The target is 2-hydroxychromene-2-carboxylate isomerase from Myxococcota.

Target sequence: MPVDFYFDYASPFAYLASETLASRLPSTEIRFRPVYLRGFDLFAKGVPFSPAKTQYLARDFHRCADHHGVPHRFPSNFPINGLYALRGATWTLKNGGFERFHAAAYRAAWAEDRNIGDKSVVIEIANEAGLDWEAFAAGIDSPEIKDQLKAATAEAEARGAFGVPTFFVGDAMFWGHDRMDYVARAARGEA

Starting minibinder: MKIEDLTKKEKRELVRQLIHAIVHGEYDPNDPESQLAEEIFQENYMEWANDEEDEDVYSFPAAFF

Predicted complex (target, then binder):
Amino acid sequence: MPVDFYFDYASPFAYLASETLASRLPSTEIRFRPVYLRGFDLFAKGVPFSPAKTQYLARDFHRCADHHGVPHRFPSNFPINGLYALRGATWTLKNGGFERFHAAAYRAAWAEDRNIGDKSVVIEIANEAGLDWEAFAAGIDSPEIKDQLKAATAEAEARGAFGVPTFFVGDAMFWGHDRMDYVARAARGEA
Amino acid sequence: MKIEDLTKKEKRELVRQLIHAIVHGEYDPNDPESQLAEEIFQENYMEWANDEEDEDVYSFPAAFF
């Protein structure tokens, strides 16, 4: 069964999920779903800031990345603004080149310490990935791509997503990179 | 420096620097600058989260969800 994979480039754990899709979900059709997490209505209502939880999650990211052999470097500019890169993902899903752009954008942010919150950096990444960077730059500024990302974000939240990575196999929802074993079972029809 | 004398961009940068210190194991809860940034976050995150037209803002705490 195909798997819907919801991600935001601002997420360290969705990076881990994305980098391990091939090994943990082998022979599985992945439908990539960029969403803008900050756009979830959930976060408009306030979420407590916890330094202890924040520190734990950063440490846990490194532990999990090491365990899976995922190249990683925590961004010096964390927290990340993923918006322009997510529009890039949306544009490339429509116009081609998604696989190269997606891998490059995630690695730029989480392995190479590049600031993907800077639109000019995102355009540079698109150029390095072999895309028509002028068309890409125009595309990510277009109302059509902005509206598509906003609509996809709203649809994900309406479907029940509250964070990323989130996976759907039919109606079955799984949240977190540490649930990918369950995602694989569901994709095989084992539930 | 008083919170009301800071621009929105300056406030967000101070909070970003606090978060950066935490994720790199450099957080000191007794540091006055950390305390100021925590206060800024508590007073402003609702407004920041609800500003749909501001596209030049980082995703936190959402990045960890």

Every structure and outcome here was predicted by computation, and no binding was measured.

The first variant put valine in place of the binder's Asp56 and tyrosine in place of Phe65, and it ranked higher. Asp56 had only grazed the target, whereas valine settled against the target's Arg38, Pro79 and Asn81. Tyrosine kept the old contacts with target Phe43 and Val47 and the backbone hydrogen bonds to Val164 and Trp175. The added packing suggests that valine helped, though the swaps were not separated. This became the parent sequence.

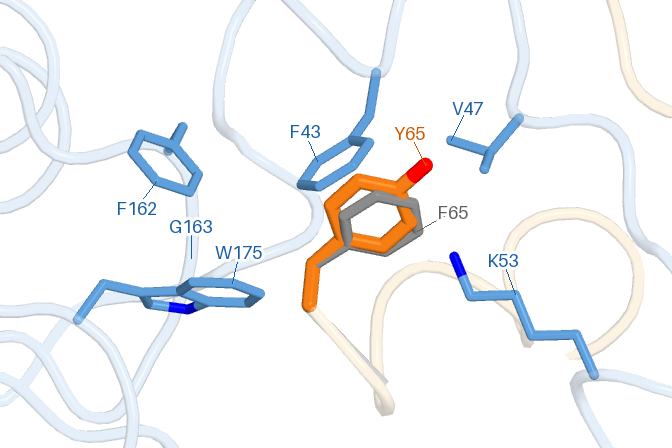
Tyrosine in place of Phe65 near target Phe43, Val47 and Trp175, with the old side chain gray, the new one orange and target residues blue. The close-ups each come from a single predicted structure, whose polar contacts are dashed; the description keeps to bonds found in a majority of the models.

With phenylalanine in place of Ile22, isoleucine in place of Phe41 and tryptophan in place of Tyr45, predicted affinity decreased sharply. The first two kept their partners, including the target's Phe49, but tryptophan lost the tyrosine's hold on target Val47 and Pro48. The binder's Val23 also came away from target Ala58 and Phe78, perhaps displaced by the bulkier ring next door.

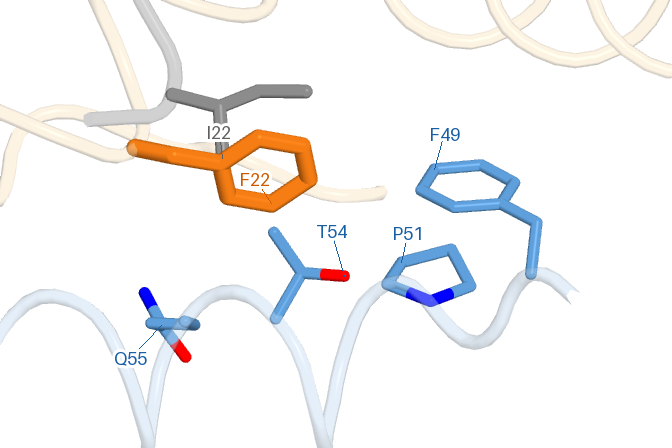
Phenylalanine in place of Ile22, with target Phe49, Pro51, Thr54 and Gln55.

Serine in place of Gly25 and aspartate in place of Tyr27 were computed to be highly unfavorable, and the binder could not be placed reliably. Tyr27 had rested on the target's Pro51, a nonpolar ring that offers little to a charged group. Gly25 had scarcely reached the target, but its flexibility may have mattered to the loop.

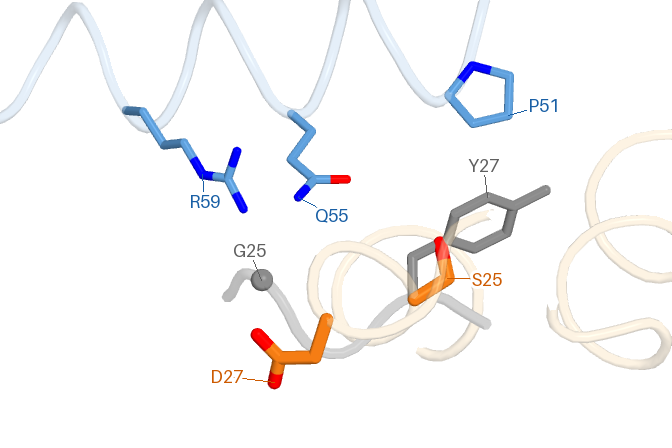
Aspartate in place of Tyr27 and serine in place of Gly25, overlaid on the parent's pose near target Pro51, Gln55 and Arg59.

A variant with isoleucine in place of Val23, glutamate in place of Phe64 and aspartate in place of Tyr65 ranked far lower, with no dependable binding mode. Phe64 had sat among the target's Pro12, Thr54, Leu57, Phe74 and Phe78, and Tyr65 against its Phe43 and Val47. Burying carboxylates in such greasy surroundings would probably be costly.

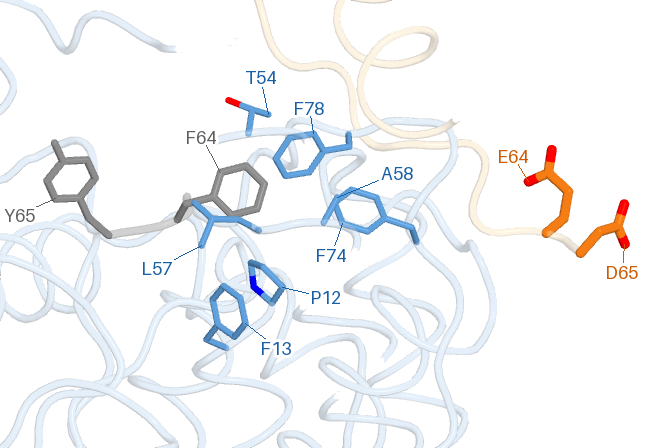
Glutamate in place of Phe64 and aspartate in place of Tyr65, overlaid on the parent's pose with target Pro12, Leu57, Phe74 and Phe78.

Tyrosine in place of Phe41, together with asparagine in place of Ser59, sent computed binding up. The tyrosine kept the ring contact with the target's Phe49, reached Pro48 and hydrogen-bonded to the backbone of Val47. Asparagine stayed against target Arg38, now with a backbone hydrogen bond, and also bonded to the backbone of Phe43. Both swaps seem to have satisfied exposed polar groups along this stretch of the target, and both joined the parent sequence.

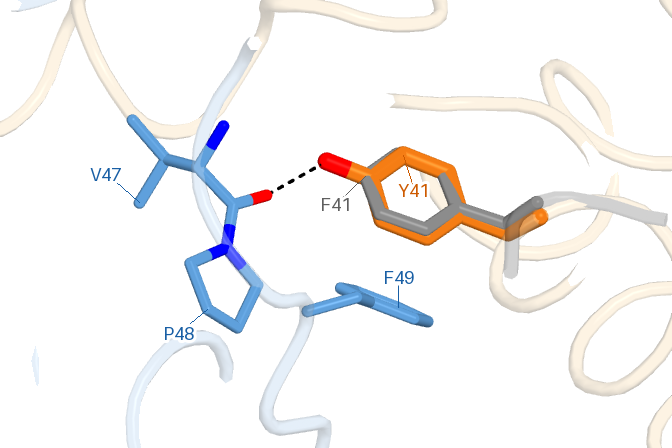
Tyrosine in place of Phe41, with target Val47, Pro48 and Phe49.

Next came tryptophan in place of Ile19 and isoleucine in place of Tyr41, which ranked lower. Tryptophan added the target's Phe49 and Thr54 to the existing Phe78 and Pro79 contacts, but the binder shifted and its His20 lost hold of target Ser76. Isoleucine, lacking a hydroxyl, gave up the hydrogen bond to target Val47 and also left Pro48.

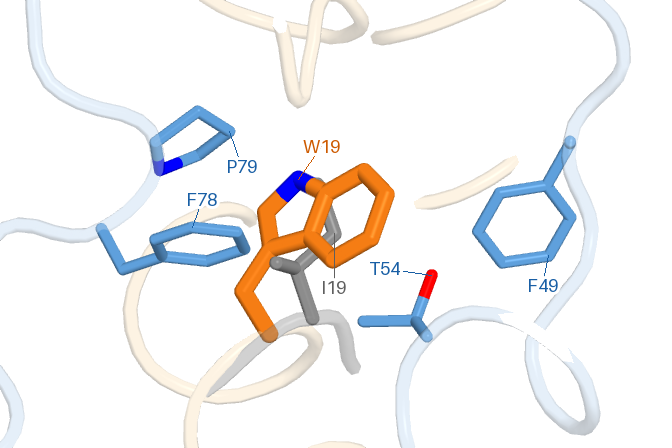
Tryptophan in place of Ile19, with target Phe49, Thr54, Phe78 and Pro79.

Predicted affinity decreased with glutamine in place of His24, phenylalanine in place of Met46 and threonine in place of Asn50. His24 and Asn50 had hydrogen-bonded to the backbones of the target's Phe74 and Ala44, respectively, and neither replacement made a lasting contact. A new backbone bond from the phenylalanine to target Gly46 apparently did not compensate.

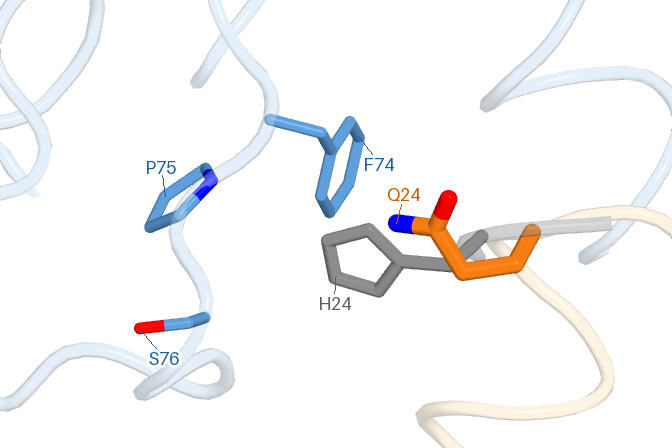
Glutamine in place of His24, with target Phe74, Pro75 and Ser76.

Aspartate in place of Asn50, serine in place of Val57 and leucine in place of Ala63 drove computed binding far down and left the binder's position uncertain. Ala63 had been tucked against the target's Phe78, where leucine may not fit. Aspartate also lacks the amide that Asn50 could donate to the backbone of target Ala44. Val57 had hardly been involved.

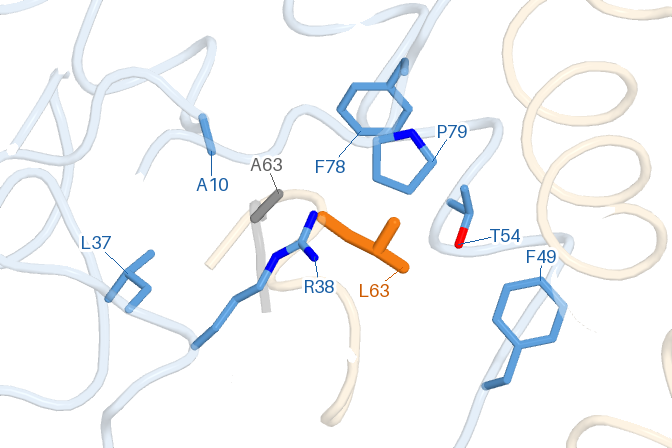
Leucine in place of Ala63, with target Ala10, Leu37 and Phe78.

Glycine in place of Tyr45 with tyrosine in place of Phe60 ranked much lower. Glycine gave up nearly all of the ring's contact with the target's Gly46, Val47 and Pro48. The new tyrosine hydrogen-bonded to target Thr54 but lost Phe78, possibly a poor trade in a largely nonpolar site.

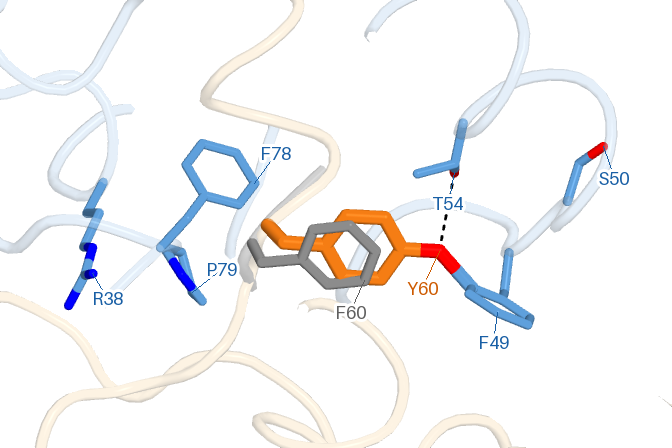
Tyrosine in place of Phe60, with target Phe49, Thr54, Phe78 and Pro79.

At the same positions, leucine in place of Tyr45 and alanine in place of Phe60 were computed to be strongly unfavorable. Leucine reached only the target's Gly46. Alanine kept target Pro79 but could not span Phe49, Thr54 and Phe78 as the ring had. Every replacement for Tyr45 had lost target Val47 and Pro48, suggesting that tyrosine's shape suited that loop.

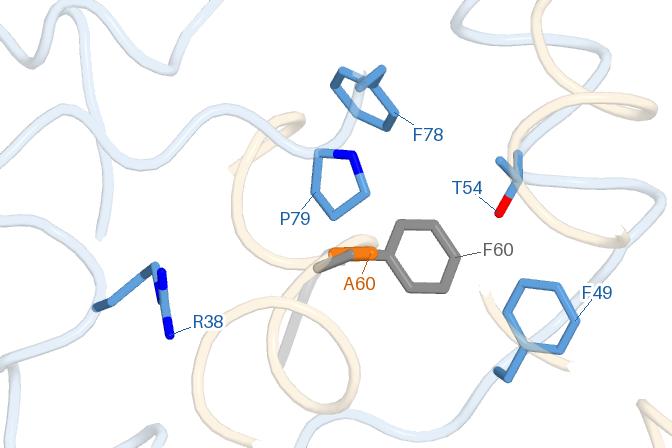
Alanine in place of Phe60, with target Phe49, Thr54, Phe78 and Pro79.

For proline in place of Glu55, tryptophan in place of Phe64 and glutamate in place of Tyr65, predicted affinity decreased steeply, and no trustworthy complex emerged. Proline could not reproduce Glu55's hydrogen bond to the target's Tyr36 and may have distorted the helix. Tryptophan may have overfilled the Phe64 pocket, while glutamate brought charge to the nonpolar site by target Phe43.

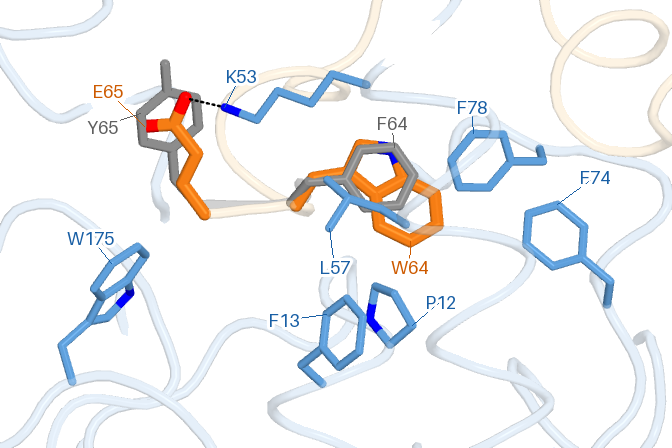
Tryptophan in place of Phe64 and glutamate in place of Tyr65, with target Pro12, Leu57, Phe78 and Trp175.

Valine in place of Ile19 and arginine in place of Tyr65 ranked far lower. Valine kept the target's Phe78 and Pro79 and picked up Phe49 as the binder shifted. Arginine formed a salt bridge with target Asp178, but it abandoned Phe43 and Val47 and came close to the like-charged Arg179, which may have outweighed the gain.

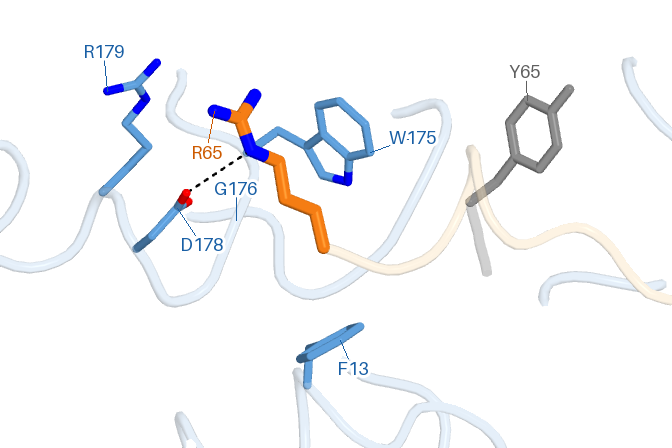
Arginine in place of Tyr65, with the old binder overlaid on the new pose near target Trp175, Asp178 and Arg179.

Arginine in place of His20, leucine in place of Glu38 and arginine in place of Glu55 increased predicted affinity. Arg20 traded a hydrogen bond to the backbone of target Ser76 for one to Phe78, and lay along Asn77. Leucine offered the target's Phe49 a nonpolar neighbor instead of an acid. Arg55 gave up target Tyr36 to lie against Arg38 and bond to its backbone. Any of these could have contributed, and all passed into the parent sequence.

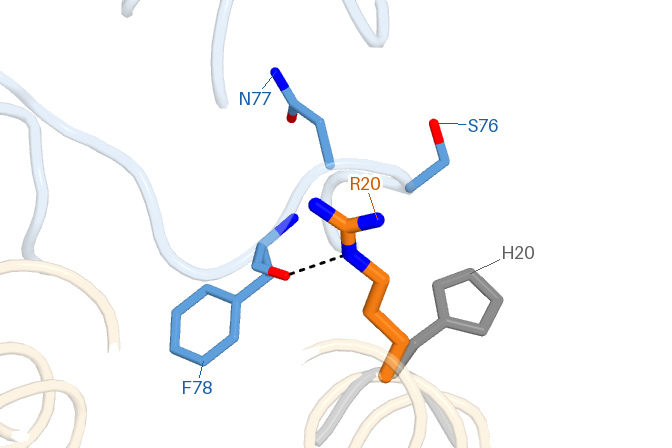
Arginine in place of His20, with target Ser76, Asn77 and Phe78.

Computed binding went down heavily with valine in place of Ile19 and lysine in place of Ala62. This time the shorter valine lost the target's Pro79. Lysine still met target Phe43, but its length and charge may have disturbed the site, since the binder's Asn59 lost its backbone bond to target Arg38.

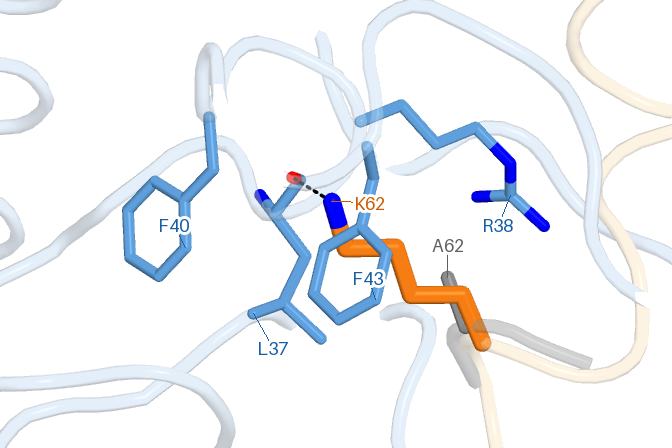
Lysine in place of Ala62, with target Leu37, Arg38, Phe40 and Phe43.

A variant carrying valine in place of Ile22, glycine in place of Met46 and lysine in place of Glu47 ranked higher. Valine kept the target's Phe49, Pro51, Thr54 and Gln55, while the other two positions had little or no contact before or after. The binder's Arg16 gained hydrogen bonds to the backbones of target Asn77 and Pro79 as its Arg20 let go. The contacts do not clearly explain the improvement, but this became the parent sequence.

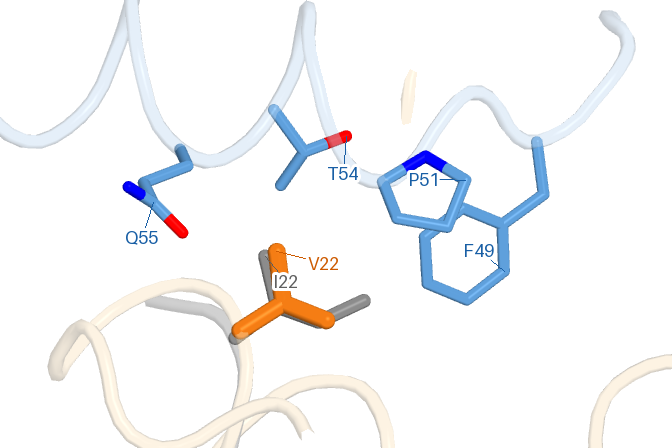
Valine in place of Ile22, with target Phe49, Pro51, Thr54 and Gln55.

Alanine in place of Ile19 and histidine in place of Tyr65 were computed to be unfavorable. Alanine retained the target's Phe78 but lost Phe49 and Pro79. Histidine preserved the Phe43 contact and the backbone bonds to target Val164 and Trp175. That may be why the drop was milder than with arginine at 65, even though position 19 shrank further.

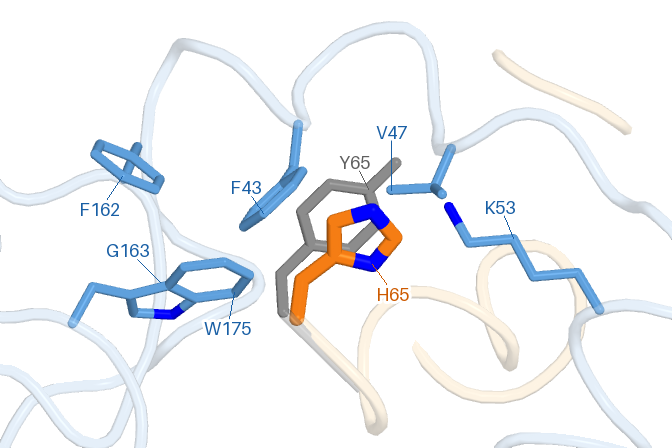
Histidine in place of Tyr65, with target Phe43, Val47 and Trp175.

With asparagine in place of Glu52, serine in place of Val56 and tyrosine in place of Phe64, predicted affinity decreased greatly. Asparagine lost the hydrogen bond to the target's Tyr36, and serine gave up valine's snug fit against Pro79 and Asn81. Tyrosine exchanged target Thr54 for Phe13 and brought a hydroxyl into a mostly hydrophobic pocket, where it probably lacked a partner.

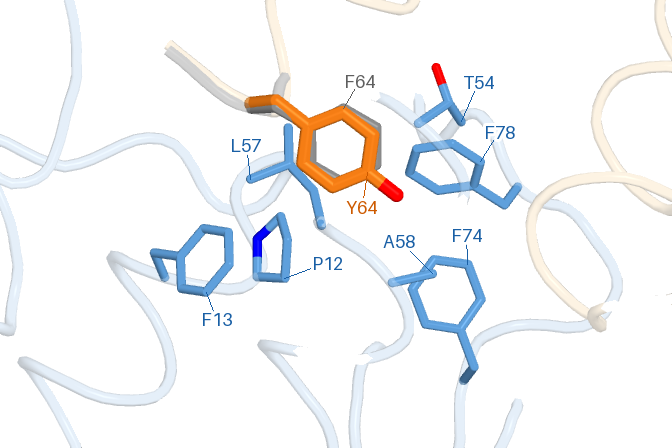
Tyrosine in place of Phe64, with target Pro12, Phe13, Thr54, Leu57 and Phe78.

The best design was therefore the variant that introduced Val22, Gly46 and Lys47, having inherited Arg20, Leu38, Tyr41, Arg55, Val56, Asn59 and Tyr65. It ranked far higher than the starting binder, and its interface was predicted with confidence.

Final sequence: MKIEDLTKKEKRELVRQLIRAVVHGEYDPNDPESQLALEIYQENYGKWANDEEDRVVYNFPAAFY

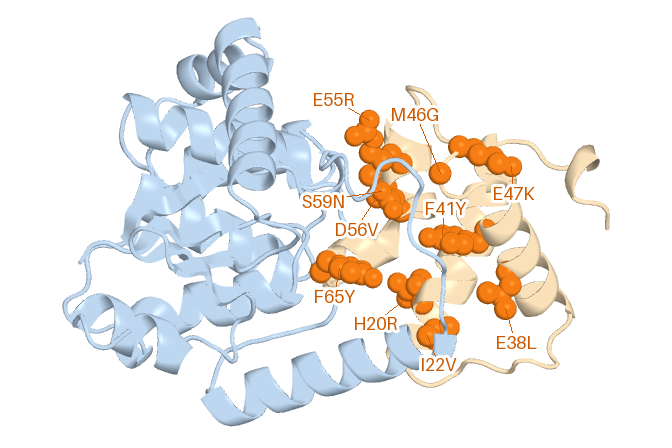
The final complex, with the target pale blue, the binder pale orange and side chains that differ from the start as orange spheres.

Swaps always came in groups, so the lessons for single positions are inferences. The predictions favor a nonpolar core on the target's Phe49, Thr54, Phe78 and Pro79, supplied by the binder's Phe60 and Ile19, with Phe64 reaching Pro12 and Leu57. Binder positions 62 and 63 fared best as alanine, and position 22 as a compact branched residue. Valine at 56 and leucine at 38 extended the hydrophobic surface, and an uncharged ring, preferably tyrosine, suited position 65 beside target Phe43.

Around that core, the predictions favor tyrosines at binder positions 41 and 45 along the target's Val47 and Pro48, and at 27 against its Pro51. They also favor hydrogen bonds to the target's backbone, as made by the binder's Arg16, Tyr41 and Asn59. They argue against charge at binder positions 62, 64 and 65, against resizing Ile19, and against altering Phe60 or Phe64, even by a single hydroxyl.